Interviewer: The target is a SUKH-3 domain containing protein from Oxalobacteraceae, possibly just one domain of it: MFDLSEGIRHYFKKAGWVPSNIHAEIPQAPREKALALLSEFAGLEVGSVGAGIELAKSDVCFYSELNPKASGVLKAWEKQTGEVEAIATAHHDHIIIYVGAHGFYAFTDPDDKLYELGPEFSLAMEKLLLGLNYGTAMKPD

The starting design is a 63-residue minibinder: MRRYEMTPEMMVDFAVFLIQMMRNYGKDVEEAERELLDILREDINDSEEFYRRAKALFRRVMA

Here is the predicted structure of the unmutated complex.
Amino acid sequence: MFDLSEGIRHYFKKAGWVPSNIHAEIPQAPREKALALLSEFAGLEVGSVGAGIELAKSDVCFYSELNPKASGVLKAWEKQTGEVEAIATAHHDHIIIYVGAHGFYAFTDPDDKLYELGPEFSLAMEKLLLGLNYGTAMKPD
Amino acid sequence: MRRYEMTPEMMVDFAVFLIQMMRNYGKDVEEAERELLDILREDINDSEEFYRRAKALFRRVMA
Repeated sequence: MFDLSEGIRHYFKKAGWVPSNIHAEIPQAPREKALALLSEFAGLEVGSVGAGIELAKSDVCFYSELNPKASGVLKAWEKQTGEVEAIATAHHDHIIIYVGAHGFYAFTDPDDKLYELGPEFSLAMEKLLLGLNYGTAMKPD
Repeated sequence: MRRYEMTPEMMVDFAVFLIQMMRNYGKDVEEAERELLDILREDINDSEEFYRRAKALFRRVMA
């Protein structure tokens, strides 16, 4: 089960999220972590685009299932991220959200940049759903 | 949905997103806003062309 802070839980509930009462250990491997995330959030369309706290806030639209064509490694950042799995899109599909072994990442379509959203799901979702600064874009390997 | 397949409302949202990214990274956005508004007006019925032009503008500003 992935924690959600109080600041964003209502967006998930409004999107139709039914909290799981299953207390499973979160897998470390990116693919299994992505499957665990989608087992709880698949197909949800969370939040909306608008003015955020520091940046524009975003919708987050979880895939209904893992997408084999979107799975794999982000070659330019591979040494930093390791393998990643795409789990969601944001900003009307102009951002792709990835999960890796050690954190979450946002790939931004307009400039082909990768941002590290943080190691925890709740913080990553806060940055998108509330419009918080993503930090400095990751330099390629 | 393809990334360039946008309603007019989504095109406005995309432009706002681009401007806020530029501002967040310390760019002067005044001229970019004007150019984006012109692109939006000219291409309101051609989201693929809007997408192409808006991205090109963003890349120039963020370079």

Where do they meet?

Designer: The binder's first helix lies across target loop residues, including V49, L55, A56 and H92, and strand residues H94, I95 and Y115. Its third helix meets the target's acidic stretch of D109, P110, D111 and D112. All structures and outcomes here are predictions, with no measured affinities behind them.

Interviewer: The first round changes the binder by R3M/L18K. R3 forms a salt bridge with target D109 and hydrogen bonds with target D93 and H94, while L18 rests on target P110. Is this an improvement?

Designer: No, it's a predicted step backward, so the start remains the running best. No reliable binding pose emerges. Losing the salt bridge or putting a charge against proline could each be responsible.

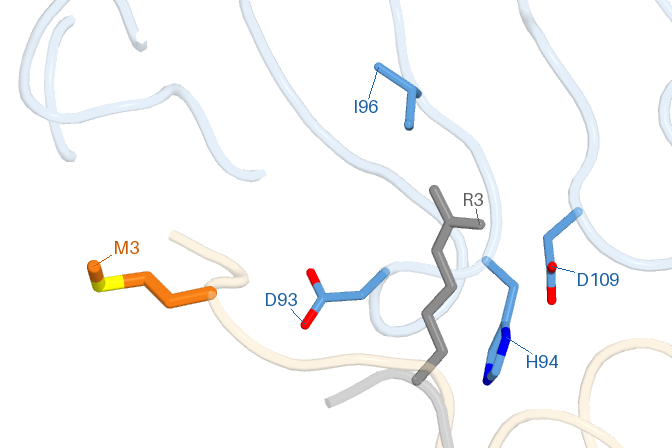
R3M is overlaid on the earlier pose, with the old side chain gray, the new one orange, and target D93, H94, I96 and D109 blue. Dashes in these pictures mark polar contacts in a single prediction; the text follows the consensus of the predictions, so the two can differ.

Interviewer: What happens to binding with D46N, at a binder loop position with no stable target contact?

Designer: Predicted binding stays put, and the change is not kept. The asparagine doesn't engage the target either, though binder R59 stops leaning on target D111.

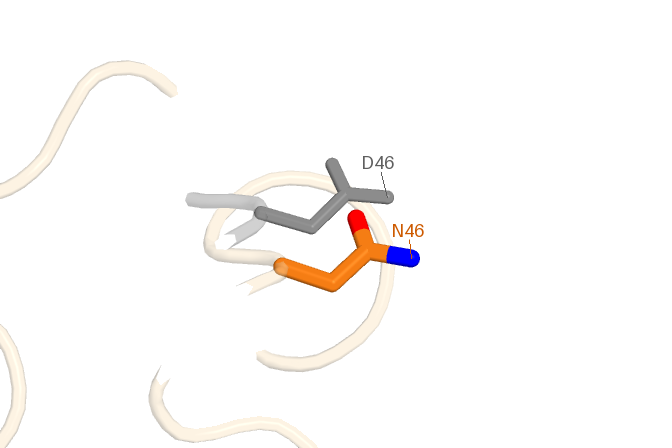
D46N is shown, with no target residue near enough to draw.

Interviewer: Rank F14G/Q20V against the running best. Binder F14 lies against target H94 and P110, and Q20 touches target A56 and hydrogen-bonds to its backbone.

Designer: The running best is predicted to bind more strongly, and the variant can't be placed with confidence. Glycine removes a ring and may loosen the helix, while valine's side chain cannot hydrogen-bond. Either could matter.

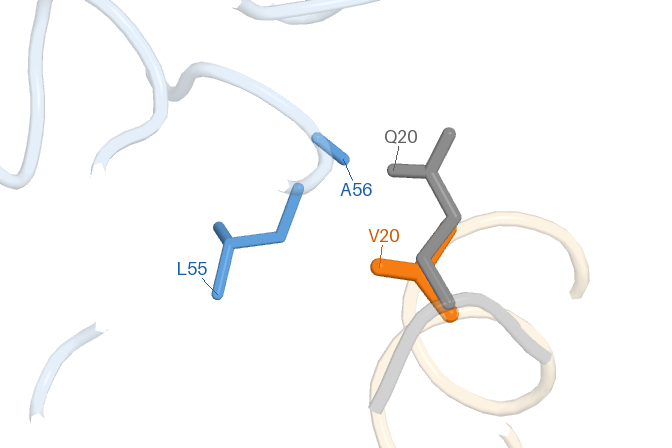
Q20V is shown beside target L55 and A56.

Interviewer: K55W replaces a third-helix lysine that pairs with target D109 and touches target P110. Does it improve things?

Designer: No, the prediction is a step backward, with no dependable pose. A bulky, uncharged ring may fit poorly beside this acidic loop.

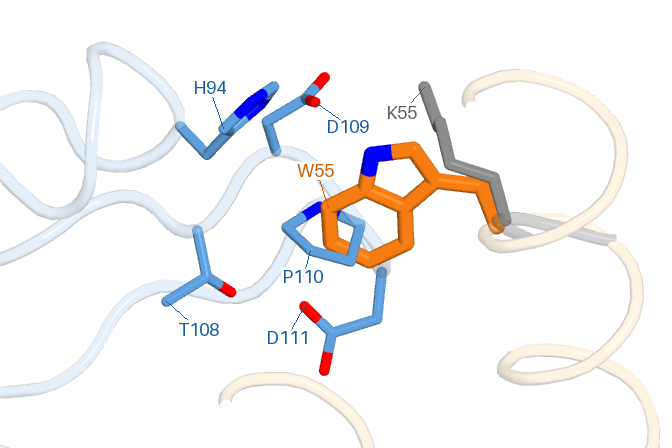
K55W is overlaid on the earlier pose near target H94, D109, P110 and D111.

Interviewer: Suppose I introduce R3I/K55I, replacing the binder's salt-bridge partners for target D109. What happens?

Designer: Predicted binding decreases, and the binder's placement is uncertain. Removing positive charge beside an acidic patch is a plausible cause.

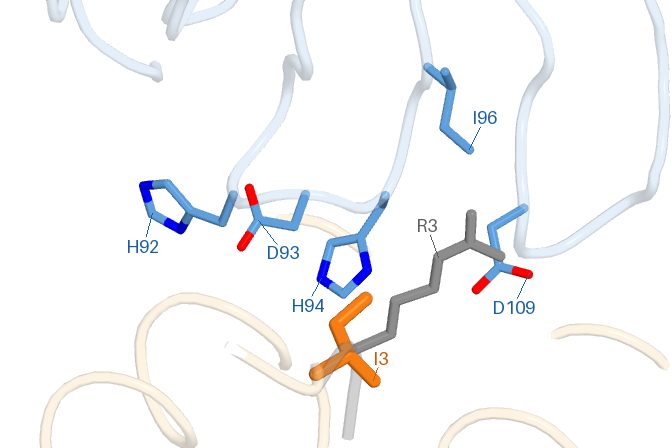
R3I is shown with target H92, D93, H94 and D109.

Interviewer: Which is predicted to bind more strongly, M21R/K27E or the running best? Binder M21 rests against target Y115, while K27, in a binder loop, has no lasting contact.

Designer: The variant appears stronger in the predictions and becomes the running best. R21 hydrogen-bonds to target T108 and the target's D109 backbone, and forms a salt bridge with target D111, although binder K55 loses its own salt bridge. Arginine's reach and charge probably suit this polar patch, but its effect isn't separated from that of E27, which makes no regular contact.

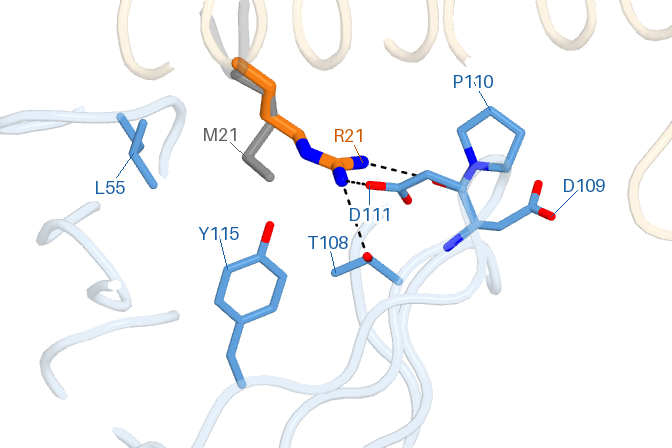
M21R is shown among target T108, D109, D111 and Y115.

Interviewer: Is F14R/Q20Y an improvement on that? Binder F14 covers target H94 and P110. Q20 sits against target L55 and A56, bonding to the latter's backbone.

Designer: No, it's a large predicted step backward, without a trustworthy pose. Arginine may bury a charge where a ring fits, and tyrosine may crowd the target loop.

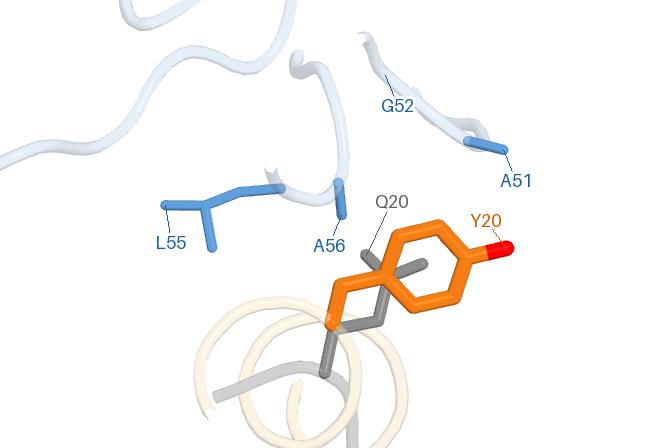
Q20Y is shown beside target A51, G52, L55 and A56.

Interviewer: What happens with Y25W/Y51T? Binder Y25 hydrogen-bonds to the target's N133 and G135 backbone. Y51 touches target H94, D109 and P110, and hydrogen-bonds to that aspartate.

Designer: Computed binding drops sharply, and no clear pose results. Each change removes a tyrosine hydroxyl, so lost hydrogen bonds may contribute, along with the altered shapes.

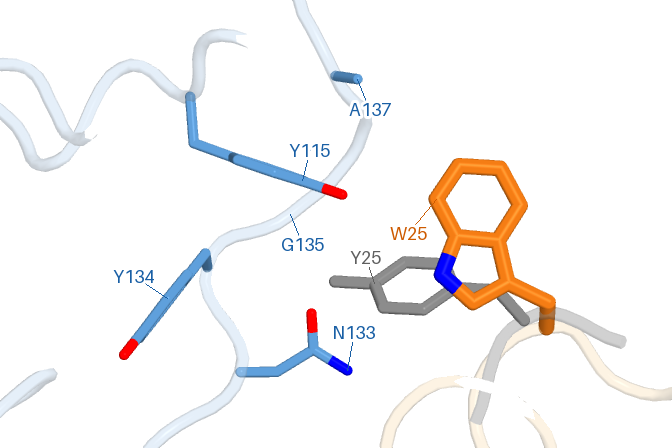
Y25W is shown with target Y115, N133, Y134 and G135.

Interviewer: Rank D28G against the running best. This aspartate sits in a binder loop, with no consistent target contact.

Designer: The variant is predicted to be far stronger and is carried forward. G28 doesn't engage the target either, but binder V16 and Q20 now meet target A51, and binder F17 reaches target A56, while some neighbouring contacts lapse. Glycine may ease the turn after the first helix and let it seat better, though that is an inference.

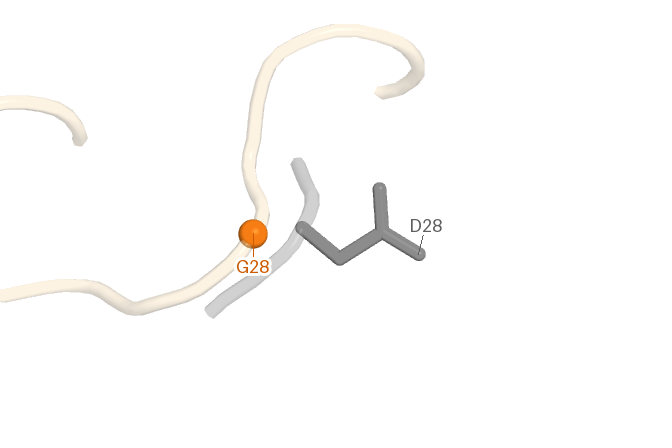
D28G is shown, with no target residue close by.

Interviewer: Is F17R/N24H an improvement? Binder F17 nestles among target A56, H91 and I95. N24 touches target L55 and hydrogen-bonds to target N133.

Designer: No, it's modelled as a major step backward, with the pose unresolved. A charge probably sits badly in that largely nonpolar spot, and histidine may not reproduce asparagine's bond.

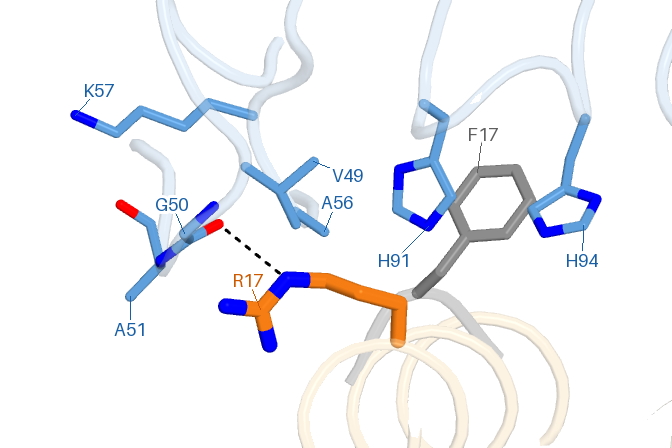
F17R is shown near target V49, A51, A56 and H91.

Interviewer: Say I introduce R3Q, where the arginine lies against target D109 and pairs with its charge. What happens?

Designer: Predicted binding holds level, so R3 stays. Glutamine hydrogen-bonds to the target's H94 and D93 backbone and still touches target D109. Those bonds may compensate for the salt bridge.

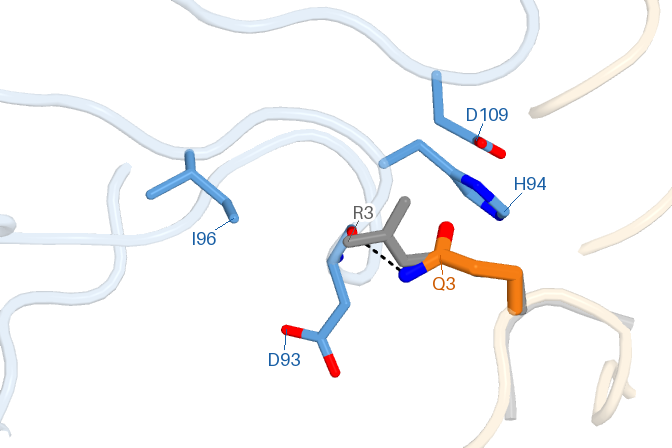
R3Q is shown with target D93, H94, I96 and D109.

Interviewer: How does M10H/R21E rank? Binder M10 leans on target H92. R21 hydrogen-bonds to the target's T108, Y115 and D109 backbone, and pairs with target D111.

Designer: The running best is expected to bind far more strongly, and the variant has no convincing pose. Glutamate would likely repel the target's aspartates, although M10H may share the blame.

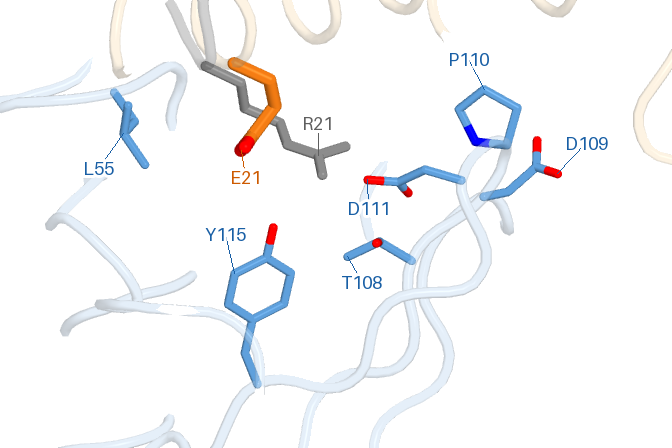
R21E is shown beside target T108, D109, D111 and Y115.

Interviewer: Does M10G/Q20H improve on the running best? M10 touches target H92. Binder Q20 now contacts target A51 and L55 and bonds to the backbone of target G52, E54 and A56.

Designer: No, it's a large computed setback. G10 lets go of target H92, and H20 keeps only target A56 as a partner. The binder's N-terminus moves toward target H92, and its D13 and V16 lose target V49 and A51. Both lost packing and lost backbone bonds probably count.

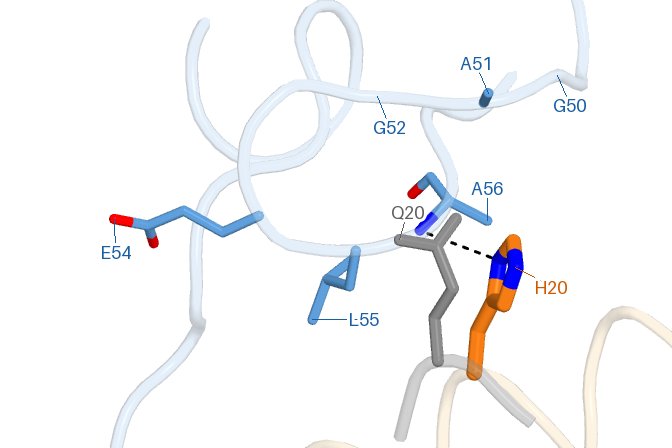
Q20H is shown with target A51, G52, E54, L55 and A56.

Interviewer: What happens with R3H/M10T, which replaces the arginine paired with target D109 and the methionine on target H92?

Designer: Predicted binding decreases. H3 touches target H94 and hydrogen-bonds to target D109, and T10 still meets target H92. However, the salt bridge goes, as does the first helix's packing on target A51 and A56. Threonine's short, branched side chain may seat that helix less well.

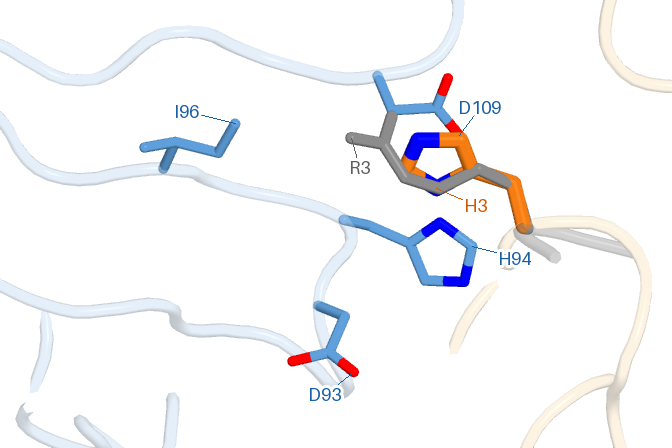
R3H is shown near target D93, H94, I96 and D109.

Interviewer: Rank Y51Q against the running best. The tyrosine lies over target D109 and P110 and hydrogen-bonds to the aspartate.

Designer: The running best is far stronger in the predictions. Q51 makes no sustained contact, the binder shifts, and its R3 loses target D109, though its K55 regains that partner. This single change suggests the tyrosine's ring and reach anchor the third helix.

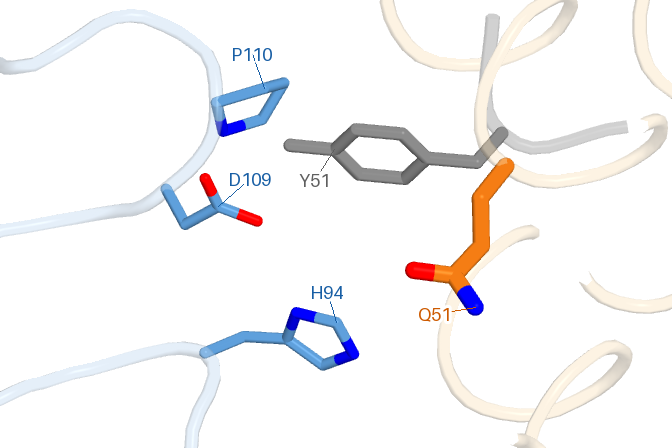
Y51Q is shown with target H94, D109 and P110.

Interviewer: Is R59W an improvement? This third-helix arginine bonds to the target's P110 backbone, touches target D111 and forms a salt bridge with target D112.

Designer: No, it's a big predicted step backward. Tryptophan keeps the other contacts but not the salt bridge, and first-helix packing on target A51 is lost. Positive charge seems valuable here, though the added bulk may also disturb the fit.

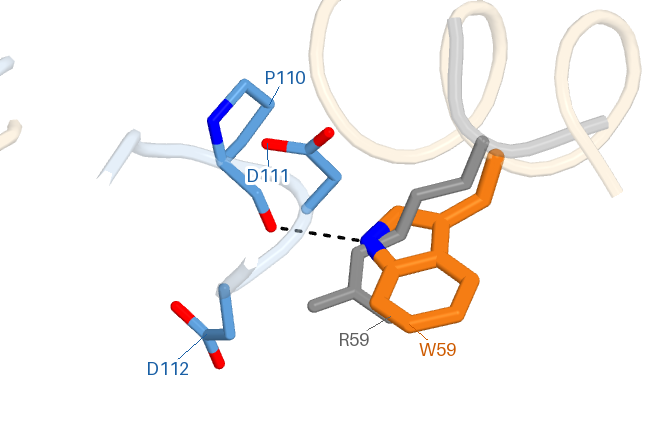
R59W is shown beside target P110, D111 and D112.

Interviewer: What happens with R21E/Y51E? Binder R21 bonds to target T108, D109, D111 and Y115, and Y51 holds target D109 and P110.

Designer: Expected binding falls steeply, and no pose is credible. Both changes aim negative charge at an acidic loop, so repulsion probably compounds the lost contacts.

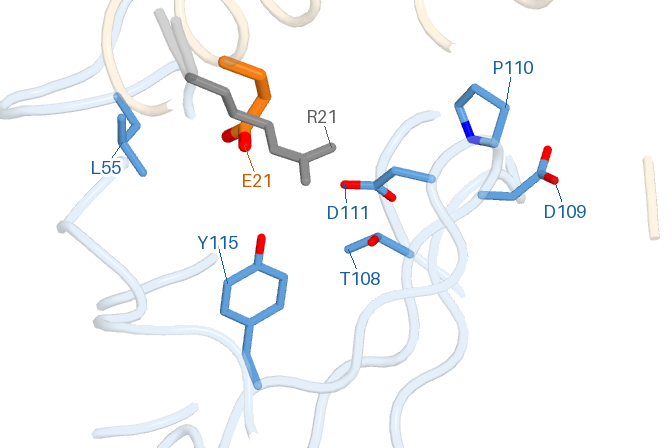
R21E is shown among target T108, D109, P110, D111 and Y115.

Interviewer: Which is expected to be stronger, G26K/D43N or the running best? G26 is in a binder loop and D43 in its second helix, and neither has a regular target partner.

Designer: The variant is computed to be stronger and becomes the running best. Neither new residue holds the target. Binder N24 gains contact with target E54, while binder Y25 stops resting on target N133, which hardly explains the gain. A more positive binder may suit this acidic site.

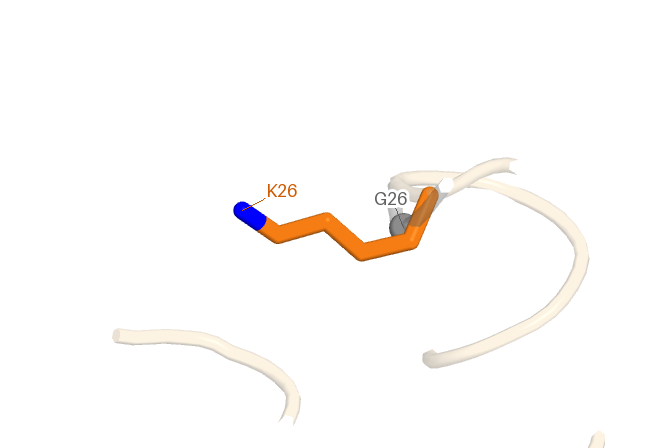
G26K is shown, with no target residue within drawing range.

Interviewer: Is M10L/N24R an improvement? M10 rests on target H92. N24 touches target E54 and L55 and hydrogen-bonds to target N133.

Designer: No, predicted binding is much worse. L10 still meets target H92. R24 gains a salt bridge with target E54 but loses the hydrogen bond to target N133, and binder V16 and F17 lose target A51 and A56. Either change may unseat the helix enough to outweigh the new charge pair.

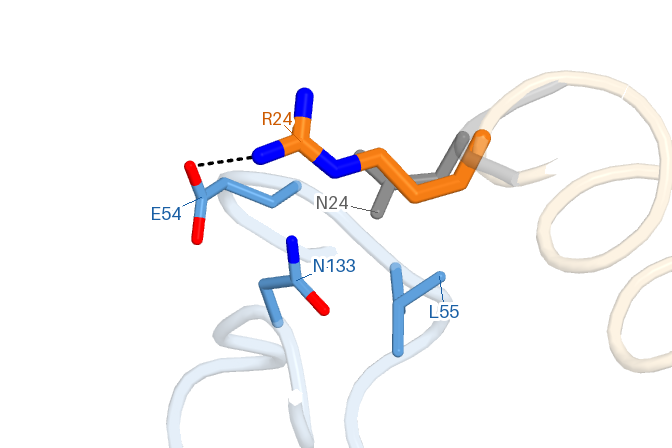
N24R is shown with target E54, L55 and N133.

Interviewer: Which design is best overall?

Designer: The one carrying M21R/G26K/K27E/D28G/D43N, which has a confidently modelled interface and is predicted to bind far better than the start: MRRYEMTPEMMVDFAVFLIQRMRNYKEGVEEAERELLDILRENINDSEEFYRRAKALFRRVMA

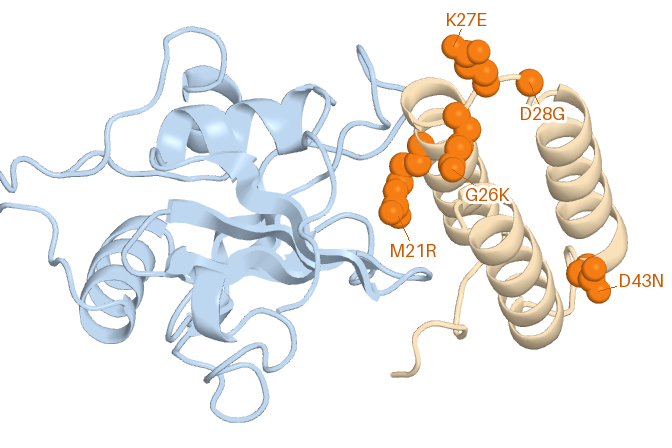
The final complex shows the target in pale blue and the binder in pale orange, with side chains that differ from the start as orange spheres.

Interviewer: So what does this target want from a binder?

Designer: Around the target's acidic D109 to D112 stretch, the predictions favor tyrosine at binder position 51 and arginine at 59, each supported by a single change. They also favor arginine at 21, judged only in paired changes, and lysine over tryptophan at 55. Position 3 accepts arginine or glutamine, both long and polar.

Along the binder's first helix, where the evidence comes from pairs, they favor methionine at 10 and phenylalanines at 14 and 17 for packing. For hydrogen bonds, they favor glutamine at 20, facing the target's G52 to A56 backbone, with asparagine at 24 and tyrosine at 25. Away from the interface, they favor glycine at 28, and lysine at 26 together with asparagine at 43.

They argue against acidic side chains facing the target's aspartates, against trading interface aromatics for small or charged residues, and against changes that pull the first helix off target A51, even when a new salt bridge forms.